User: The target is a secreted Planctomycetota protein containing an endonuclease/exonuclease/phosphatase domain, and the binder is a 63-residue minibinder.

Target: MTLSRRCFCGAVGAGIASANLSLFANNQTSKPLRVVAYNIYKLTGWPSQSPLAQQAVARGQMANRLAMELALYDPDIINFSESPPENLTKEVAKLLGMNHVRFPSGGHWPGTLLSKSKILESQNAPMNGDRPRDLFTRHWGRALVELPGDEPLVVHSAHLFPTPDPAVRLREIRAMIESMKSDFDSGRSMLLIGDLNHSPGTDEYKLWIDAGWMDTFAEVGADNGFTFKADHPEWRIDYIFAAGPIAKRVSESRPLFDGAFRLNSDDEKSFALSDHLPQLAVFDSVSR

Starting design: MDEEFEELYEVLKDLVESYLNGDNGFTEAARKIIKIMRKMRKNSKEYRESLQKFIREFRFFIN

Computed backbone of the complex, before any changes:
């Protein structure tokens, strides 16, 4: 620990508080939009057999650990796949000062969308409970989110079927694209965020691209972009896609292979928050 | 930049130590730390790395 508390605490503490209030008054006109996709493994920590992860769970620390790590990135929108029980997601949202909605699962893997801005509408998809038994057993939902200084943002939150055989995912994707036609026709800014369980270059991936979605990582990312697994990432299966005017604002997209998001095999005290890494995308607030 | 982060880090450490002395409990201390982190508007790589180092040491103090 190398902090020098004596000088900095006295002077900076008071100065930071005053400056922070001033910055909050100005921030909405110049700040980028920061978006995170994160399959959080029901917030049980990873590997599931880690005594450290099990201890943190038993001590009720996981919501705080997740919120502390995510707060470092100042996210405006977060999408969780494999959400824990609702009380824990409400606590994470409270800690981060974010609104939230839940997308119930067709099975046991609900989604959650968090947003600093107001969530104006949300719908669990497919609508009205006419879900085929073998589709969307994880989740798919749609929300309308305030976008400061602009038209509201359409957000699709998804976690697709996880098997090697793509047949179910292809049916899920085709149903989603059909549902999205009116969104595309509206010309609104849109995001698709989640664990899509397929790699680039697959038939699933092509369907998104052909429908008009832009892969933020493919557009501006560097390196491999792998989001899975948190110890030794080898697959890119978590995405933030964009369409409409916001797609032109993307400036950064990368997995977060840092801190508690990763399992550091060189650190005996390490466990990861999930077997996935979060994916970050940043959209500048530049207007045309 | 290193000096600013070191002194702010000491403020955060003092809040953790107040928690460890049993006055607020883990959840309340974590809430205060997150609030301070949200007010710090620097998004540089150095800023994030310094706070991640702090969060790792915070876990040391509470475990």
């Amino acid at each position: 620990m190398t902090l020098s508390r004596r000088c900095f605490c006295g002077a900076v503490g008071a100065g930071i508080a005053s400056a922070n209030l001033s910055l909050f008054a100005n921030n909405q006109t110049s700040k980028p939009l920061r978006v995170v996709a994160y399959n959080i493994y029901k917030l049980t920590g990873w590997p599931s057999q880690s005594p450290l992860a099990q201890q943190a769970v038993a001590r009720g620390q996981m919501a705080n650990r997740l919120a502390m790590e995510l707060a470092l990135y100042d996210p405006d929108i977060i999408n969780f796949s494999e959400s824990p029980p609702e009380n824990l997601t409400k606590e994470v949202a409270k800690l981060l000062g974010m609104n939230h909605v839940r997308f119930p699962s067709g099975g046991h893997w609900p989604g959650t969308l968090l947003s600093k801005s107001k969530i104006l509408e949300s719908q669990n998809a497919p609508m009205n409970g006419d879900r085929p038994r073998d589709l969307f057993t994880r989740h798919w939902g749609r929300a309308l989110v305030e976008l400061p200084g602009d038209e509201p943002l359409v957000v699709h939150s998804a976690h697709l079927f996880p098997t090697p055989d793509p047949a179910v995912r292809l049916r899920e994707i085709r149903a989603m694209i059909e549902s999205m036609k009116s969104d595309f026709d509206s010309g609104r800014s849109m995001l698709l965020i989640g664990d899509l369980n397929h790699s680039p270059g697959t038939d699933e991936y092509k369907l998104w691209i052909d429908a008009g979605w832009m892969d933020t990582f493919a557009e501006v990312g560097a390196d491999n972009g792998f989001t899975f697994k948190a110890d030794h990432p080898e697959w890119r299966i978590d995405y933030i896609f964009a369409a409409g005017p916001i797609a032109k604002r993307v400036s950064e997209s990368r997995p977060l292979f840092d801190g508690a998001f990763r399992l550091n095999s060189d650190d005996e005290k390490s466990f990861a928050l999930s077997d996935h890494l979060p994916q970050l995308a940043v959209f500048d607030s530049v207007s045309r | 930049m290193d000096e600013e982060f070191e002194e702010l880090y000491e403020v955060l450490k003092d809040l953790v130590e107040s928690y460890l002395n049993g006055d607020n409990g883990f959840t309340e201390a974590a809430r205060k730390i997150i609030k301070i982190m949200r007010k710090m508007r620097k998004n540089s790589k150095e800023y994030r790395e310094s706070l991640q180092k702090f969060i790792r040491e915070f876990r040391f103090f509470i475990n």

How does the binder sit?

Reply: Its second and third helices lie against the target, with binder Ile34, Met37, Leu51, Ile55 and Phe58 covering a hydrophobic patch around target Met68, Ala71 and Leu72. All structures and outcomes here are computed predictions, not measurements.

User: What does mutating leucine 51 to isoleucine do?

Reply: Leu51 rests on target Leu72. The variant performs about the same in silico, so the start remains the working design. Ile51 keeps that contact and, in a shifted pose, reaches target Val12.

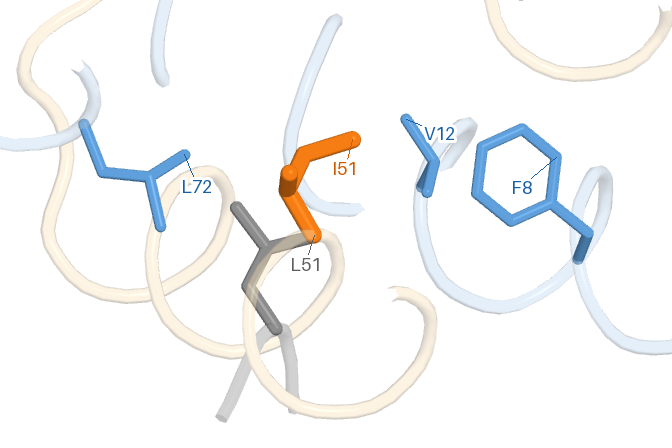
Leucine 51 (gray) to isoleucine (orange), with target Phe8, Val12 and Leu72 in blue. Each close-up shows one of several predicted models, with close polar atoms joined by dashes; the description keeps to bonds found in a majority of the models.

User: And arginine 41 to lysine with asparagine 63 to serine?

Reply: Both lie in loops: Arg41 has no steady partner, and Asn63 grazes target Gln61 and Arg65. Predicted affinity is essentially unchanged, so neither is kept. Lys41 meets target Leu23, while Ser63 only skims the surface.

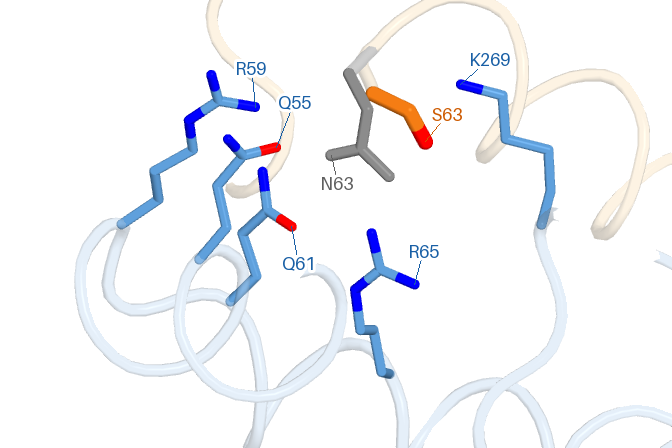
Asparagine 63 to serine, near target Gln55, Arg59, Gln61, Arg65 and Lys269.

User: What about methionine 40 to leucine?

Reply: Met40, in helix 2, makes no lasting target contact. The mutation is computed to be neutral and is dropped. The pose shifts, but leucine finds no partner either.

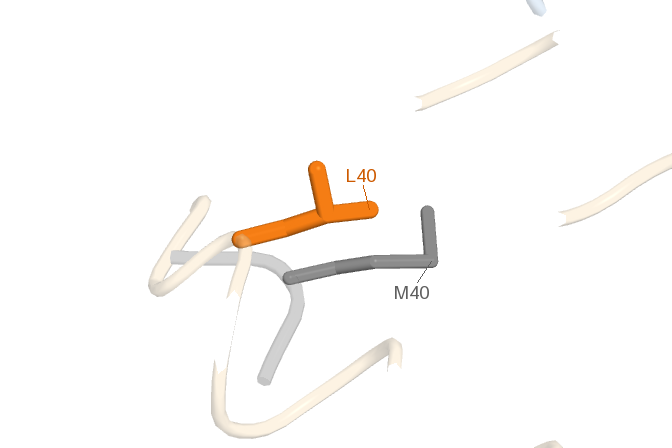
Methionine 40 to leucine, with the old binder overlaid on the new pose.

User: Phenylalanine 5 to leucine?

Reply: Phe5, in helix 1, has no steady hold on the target. Expected affinity stays similar, and the working design stands. Leu5 is equally unengaged, which probably explains this.

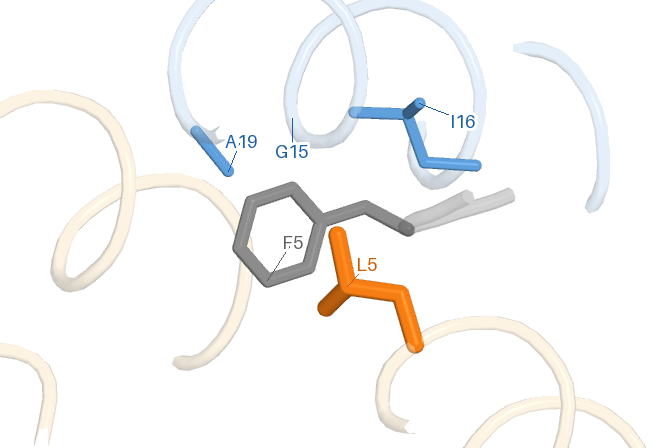
Phenylalanine 5 to leucine, overlaid near target Gly15, Ile16 and Ala19.

User: How about isoleucine 34 to valine, lysine 45 to aspartate and isoleucine 62 to phenylalanine?

Reply: Ile34, in helix 2, touches target Ala67, Met68 and Leu95. In helix 3, Lys45 has no stable partner and Ile62 brushes target Arg59. This variant outperforms the start in silico and becomes the working design. In its shifted pose, the smaller Val34 retains target Ala67 and Met68, Asp45 remains free, and Phe62 makes a backbone hydrogen bond to target Arg59. The binder may seat better, but no single mutation can be credited.

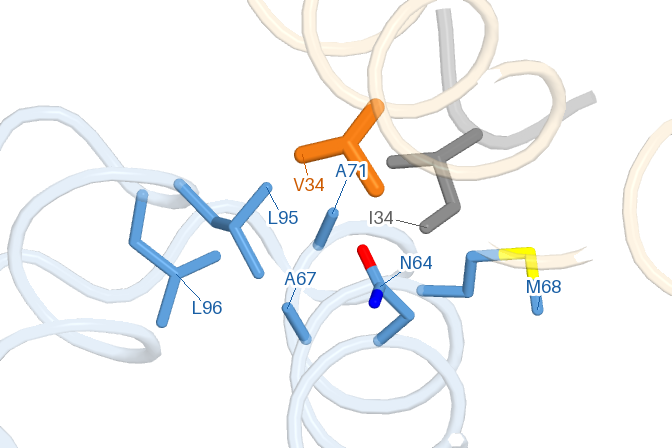
Isoleucine 34 to valine, near target Ala67, Met68, Ala71 and Leu95.

User: What does asparagine 63 to leucine do?

Reply: The terminal Asn63 now lightly touches target Gln55, Arg65 and Lys269. The variant is computed to be on a par with the working design and is set aside. Leu63 nestles against target Leu52, Ala56, Arg65 and Phe271, but binder Arg38 loses its hydrogen bond to the backbone of target Leu96, so gains and losses may cancel.

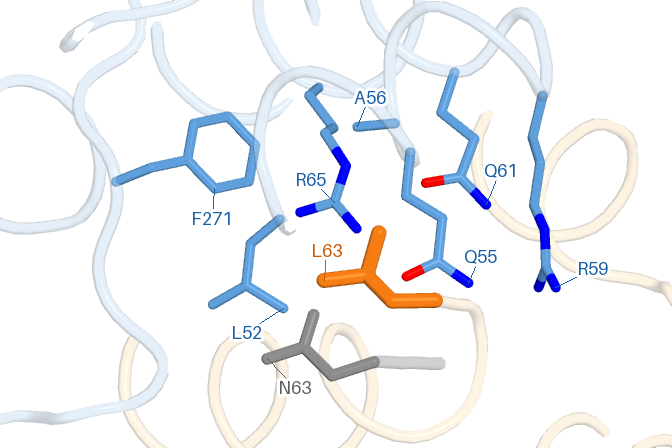
Asparagine 63 to leucine, near target Leu52, Ala56, Arg65 and Phe271.

User: And methionine 37 to isoleucine?

Reply: Met37, in helix 2, lies against target Ala71 and Leu72. The mutation is expected to enhance affinity and is carried forward. Ile37 touches the same pair in an adjusted pose. A shorter, less flexible side chain may fill this spot while giving up less freedom of motion.

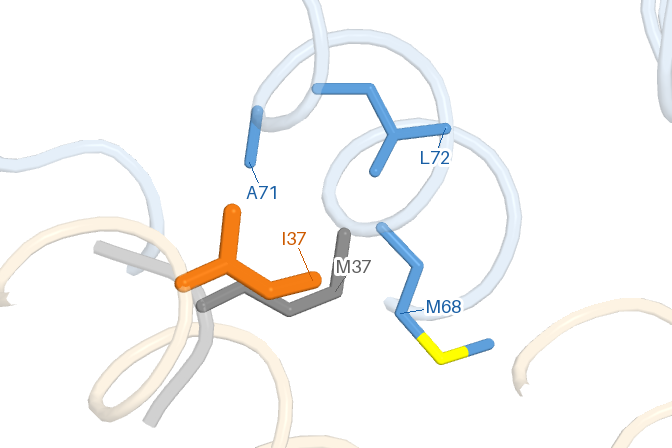
Methionine 37 to isoleucine, beside target Met68, Ala71 and Leu72.

User: What about isoleucine 55 to leucine with arginine 59 to tyrosine?

Reply: Both are in helix 3. Ile55 covers target Met68 and Leu72. Binder Arg59 touches target Ala260 and forms a salt bridge with target Glu69, but sits near the likewise positive target Arg65. The pair is computed to be favorable and joins the working design. Leu55 stays on target Met68, while Tyr59 lies against target Arg65 and hydrogen-bonds to Glu69. As the pose shifts, binder Thr27 gains a hydrogen bond to target Asn64. Tyrosine plausibly relieves repulsion while keeping a polar link, though the two mutations' effects cannot be separated.

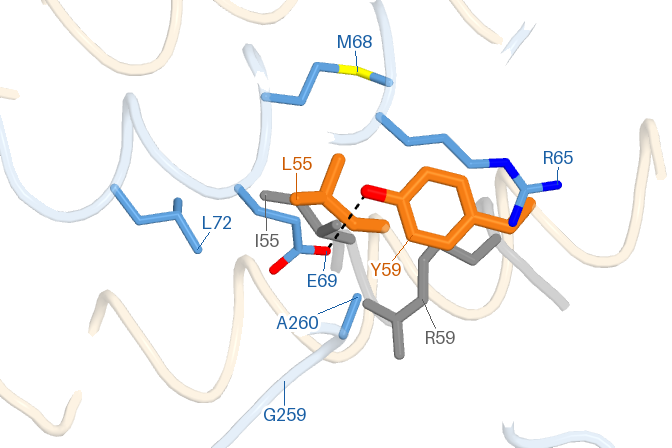
Isoleucine 55 to leucine and arginine 59 to tyrosine, with target Arg65, Met68, Glu69 and Leu72.

User: Arginine 56 to lysine?

Reply: Arg56, in helix 3, forms a salt bridge with target Asp267. Predicted affinity hardly moves, so arginine stays. Lysine makes the same bridge, suggesting that either positive side chain serves.

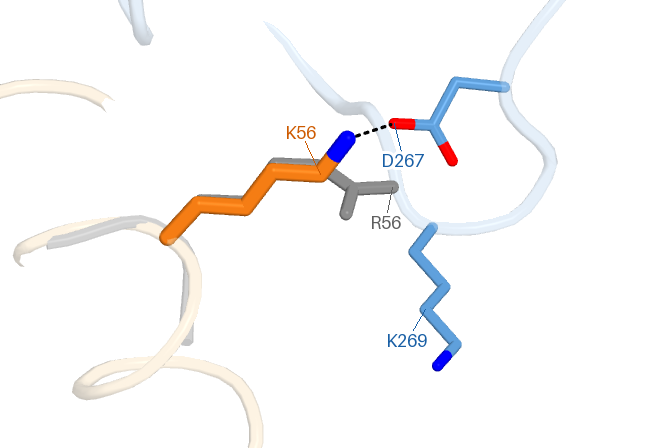
Arginine 56 to lysine, near target Asp267 and Lys269.

User: What happens with isoleucine 37 to serine, leucine 55 to proline and asparagine 63 to tyrosine?

Reply: Ile37 contacts target Ala71 and Leu72, Leu55 contacts target Met68, and Asn63 now hydrogen-bonds with target Gln55, Arg59 and Arg65. The variant is expected to be a far weaker binder and is discarded. It cannot be placed reliably on the target, so its contacts are unknown. Serine removes hydrophobic bulk and proline tends to break helices, both plausible causes, but neither is isolated.

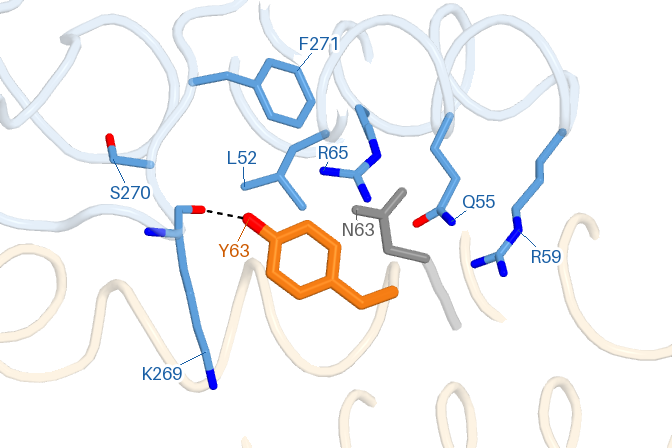
Asparagine 63 to tyrosine, with target Gln55, Arg59, Arg65 and Phe271.

User: And arginine 38 to isoleucine, arginine 48 to glutamine and leucine 55 to valine?

Reply: Arg38, in helix 2, hydrogen-bonds to the backbone of target Leu96. Arg48, in helix 3, lies along target Leu72 and Tyr73, near Arg254, and Leu55 sits on target Met68. This combination underperforms by a wide margin in silico and is not kept. Ile38 touches target Ala71 and Leu96 without the hydrogen bond, Gln48 bonds to the backbone of target Leu72, and Val55 meets target Met68 and Leu72. The pose moves, and binder Tyr59 loses its bond to target Glu69. Those lost polar links may matter, as may valine's low helix propensity.

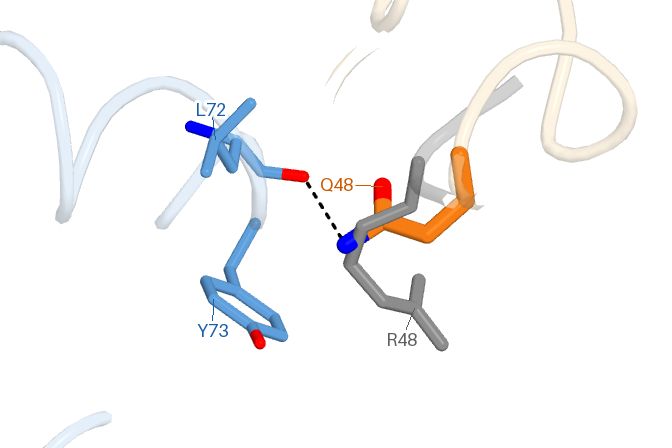
Arginine 48 to glutamine, overlaid beside target Leu72 and Tyr73.

User: What does leucine 51 to isoleucine do in the current working design?

Reply: Leu51 still leans on target Leu72. Here the mutation is computed to be favorable, and it is adopted. Ile51 has the same partner, so the contacts do not explain the gain. Since this swap is neutral in the starting design, its value probably depends on the surrounding residues.

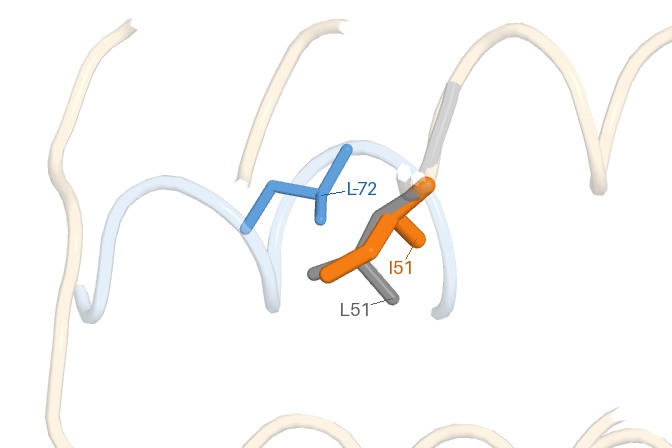
Leucine 51 to isoleucine, beside target Leu72.

User: Aspartate 14 to glutamate?

Reply: Asp14, in helix 1, lacks a steady target partner. The variant ties with the working design in silico and is left behind. Glu14 is also unengaged, and a new salt bridge between binder Glu57 and target Lys269 brings no evident benefit.

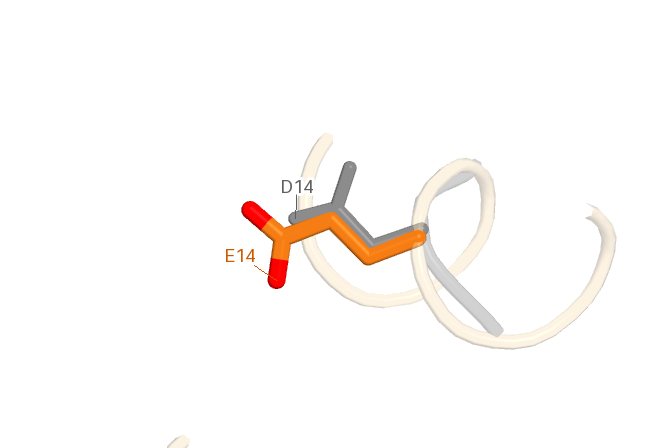
Aspartate 14 to glutamate, with no target residue close by.

User: How does arginine 56 to lysine fare with Ile51 in place?

Reply: Arg56 still pairs with target Asp267. The swap is again computed to be neutral and is not adopted. Lys56 preserves the charge and the bridge.

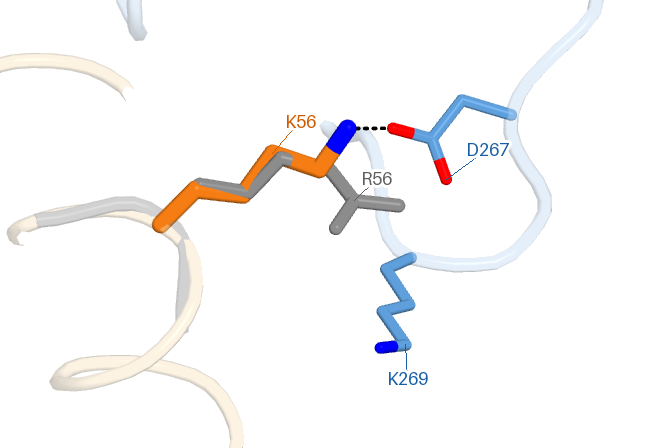
Arginine 56 to lysine, alongside target Asp267 and Lys269.

User: Serine 18 to methionine?

Reply: Ser18, in helix 1, makes no consistent target contact. No real change in affinity is expected, so serine remains. Even the longer methionine finds nothing to hold.

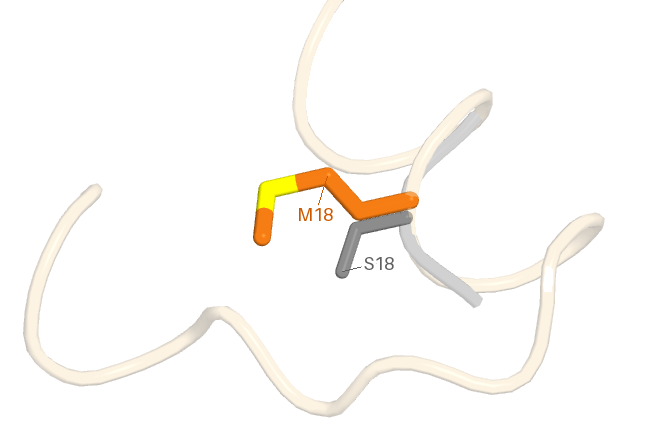
Serine 18 to methionine, with no target residue nearby.

User: And isoleucine 36 to lysine with arginine 56 to lysine?

Reply: Ile36, in helix 2, has no stable target contact, while Arg56 bridges to target Asp267. The pair is expected to reduce affinity and is dropped. Lys56 keeps the bridge and Lys36 gains no partner, but binder Asn63 loses hydrogen bonds to target Ala56 and Arg65, and binder Arg41 approaches the positive target Lys31 and Lys116. Because Lys56 alone makes no difference, Lys36 is the likelier cause, perhaps by disturbing the binder's own packing.

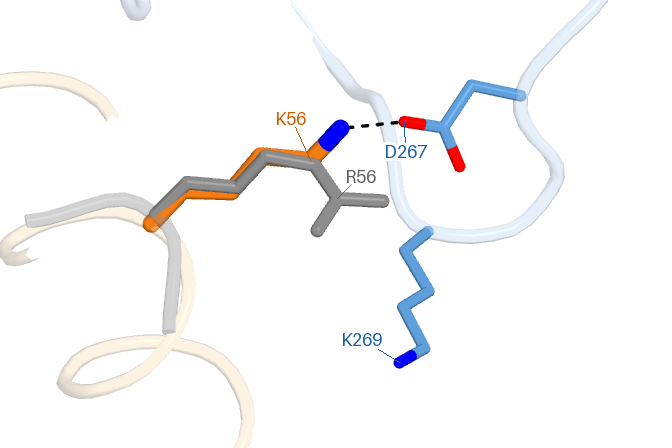
Arginine 56 to lysine, with target Asp267 and Lys269.

User: Which design is best overall, and what does this target want?

Reply: The best is the working design, which far outperforms the start in silico. It carries Val34, Ile37, Asp45, Ile51, Leu55, Tyr59 and Phe62.

Final design: MDEEFEELYEVLKDLVESYLNGDNGFTEAARKIVKIIRKMRKNSDEYRESIQKFLREFYFFFN

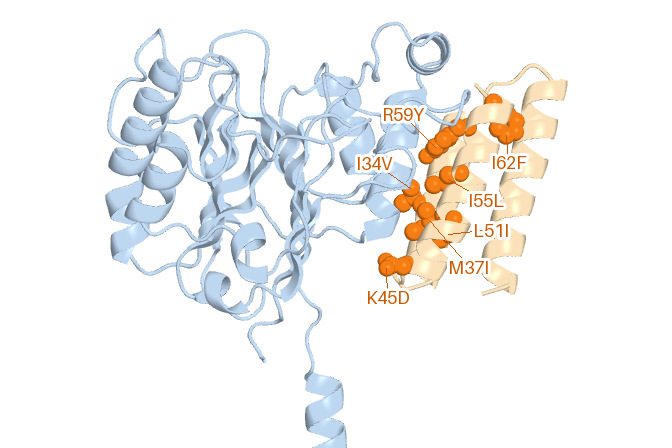
The final complex, with the target pale blue, the binder pale orange and the mutated side chains as orange spheres.

The predictions favor aliphatic side chains at binder positions 34, 37, 51 and 55, covering target Met68, Ala71 and Leu72, with binder Phe26 and Ile33 adding to that cover. Around this core, they favor a design with tyrosine at 59 facing target Arg65 and Glu69, and either arginine or lysine at 56 facing target Asp267. Binder Thr27, Arg38, Arg48, Gln52 and Asn63 supply a rim of hydrogen bonds.

The helix 1 mutations offer no predicted gain. Judging from combined mutations only, the predictions argue against a small polar residue at 37, proline or valine at 55, lysine at 36, and giving up the arginines at 38 and 48.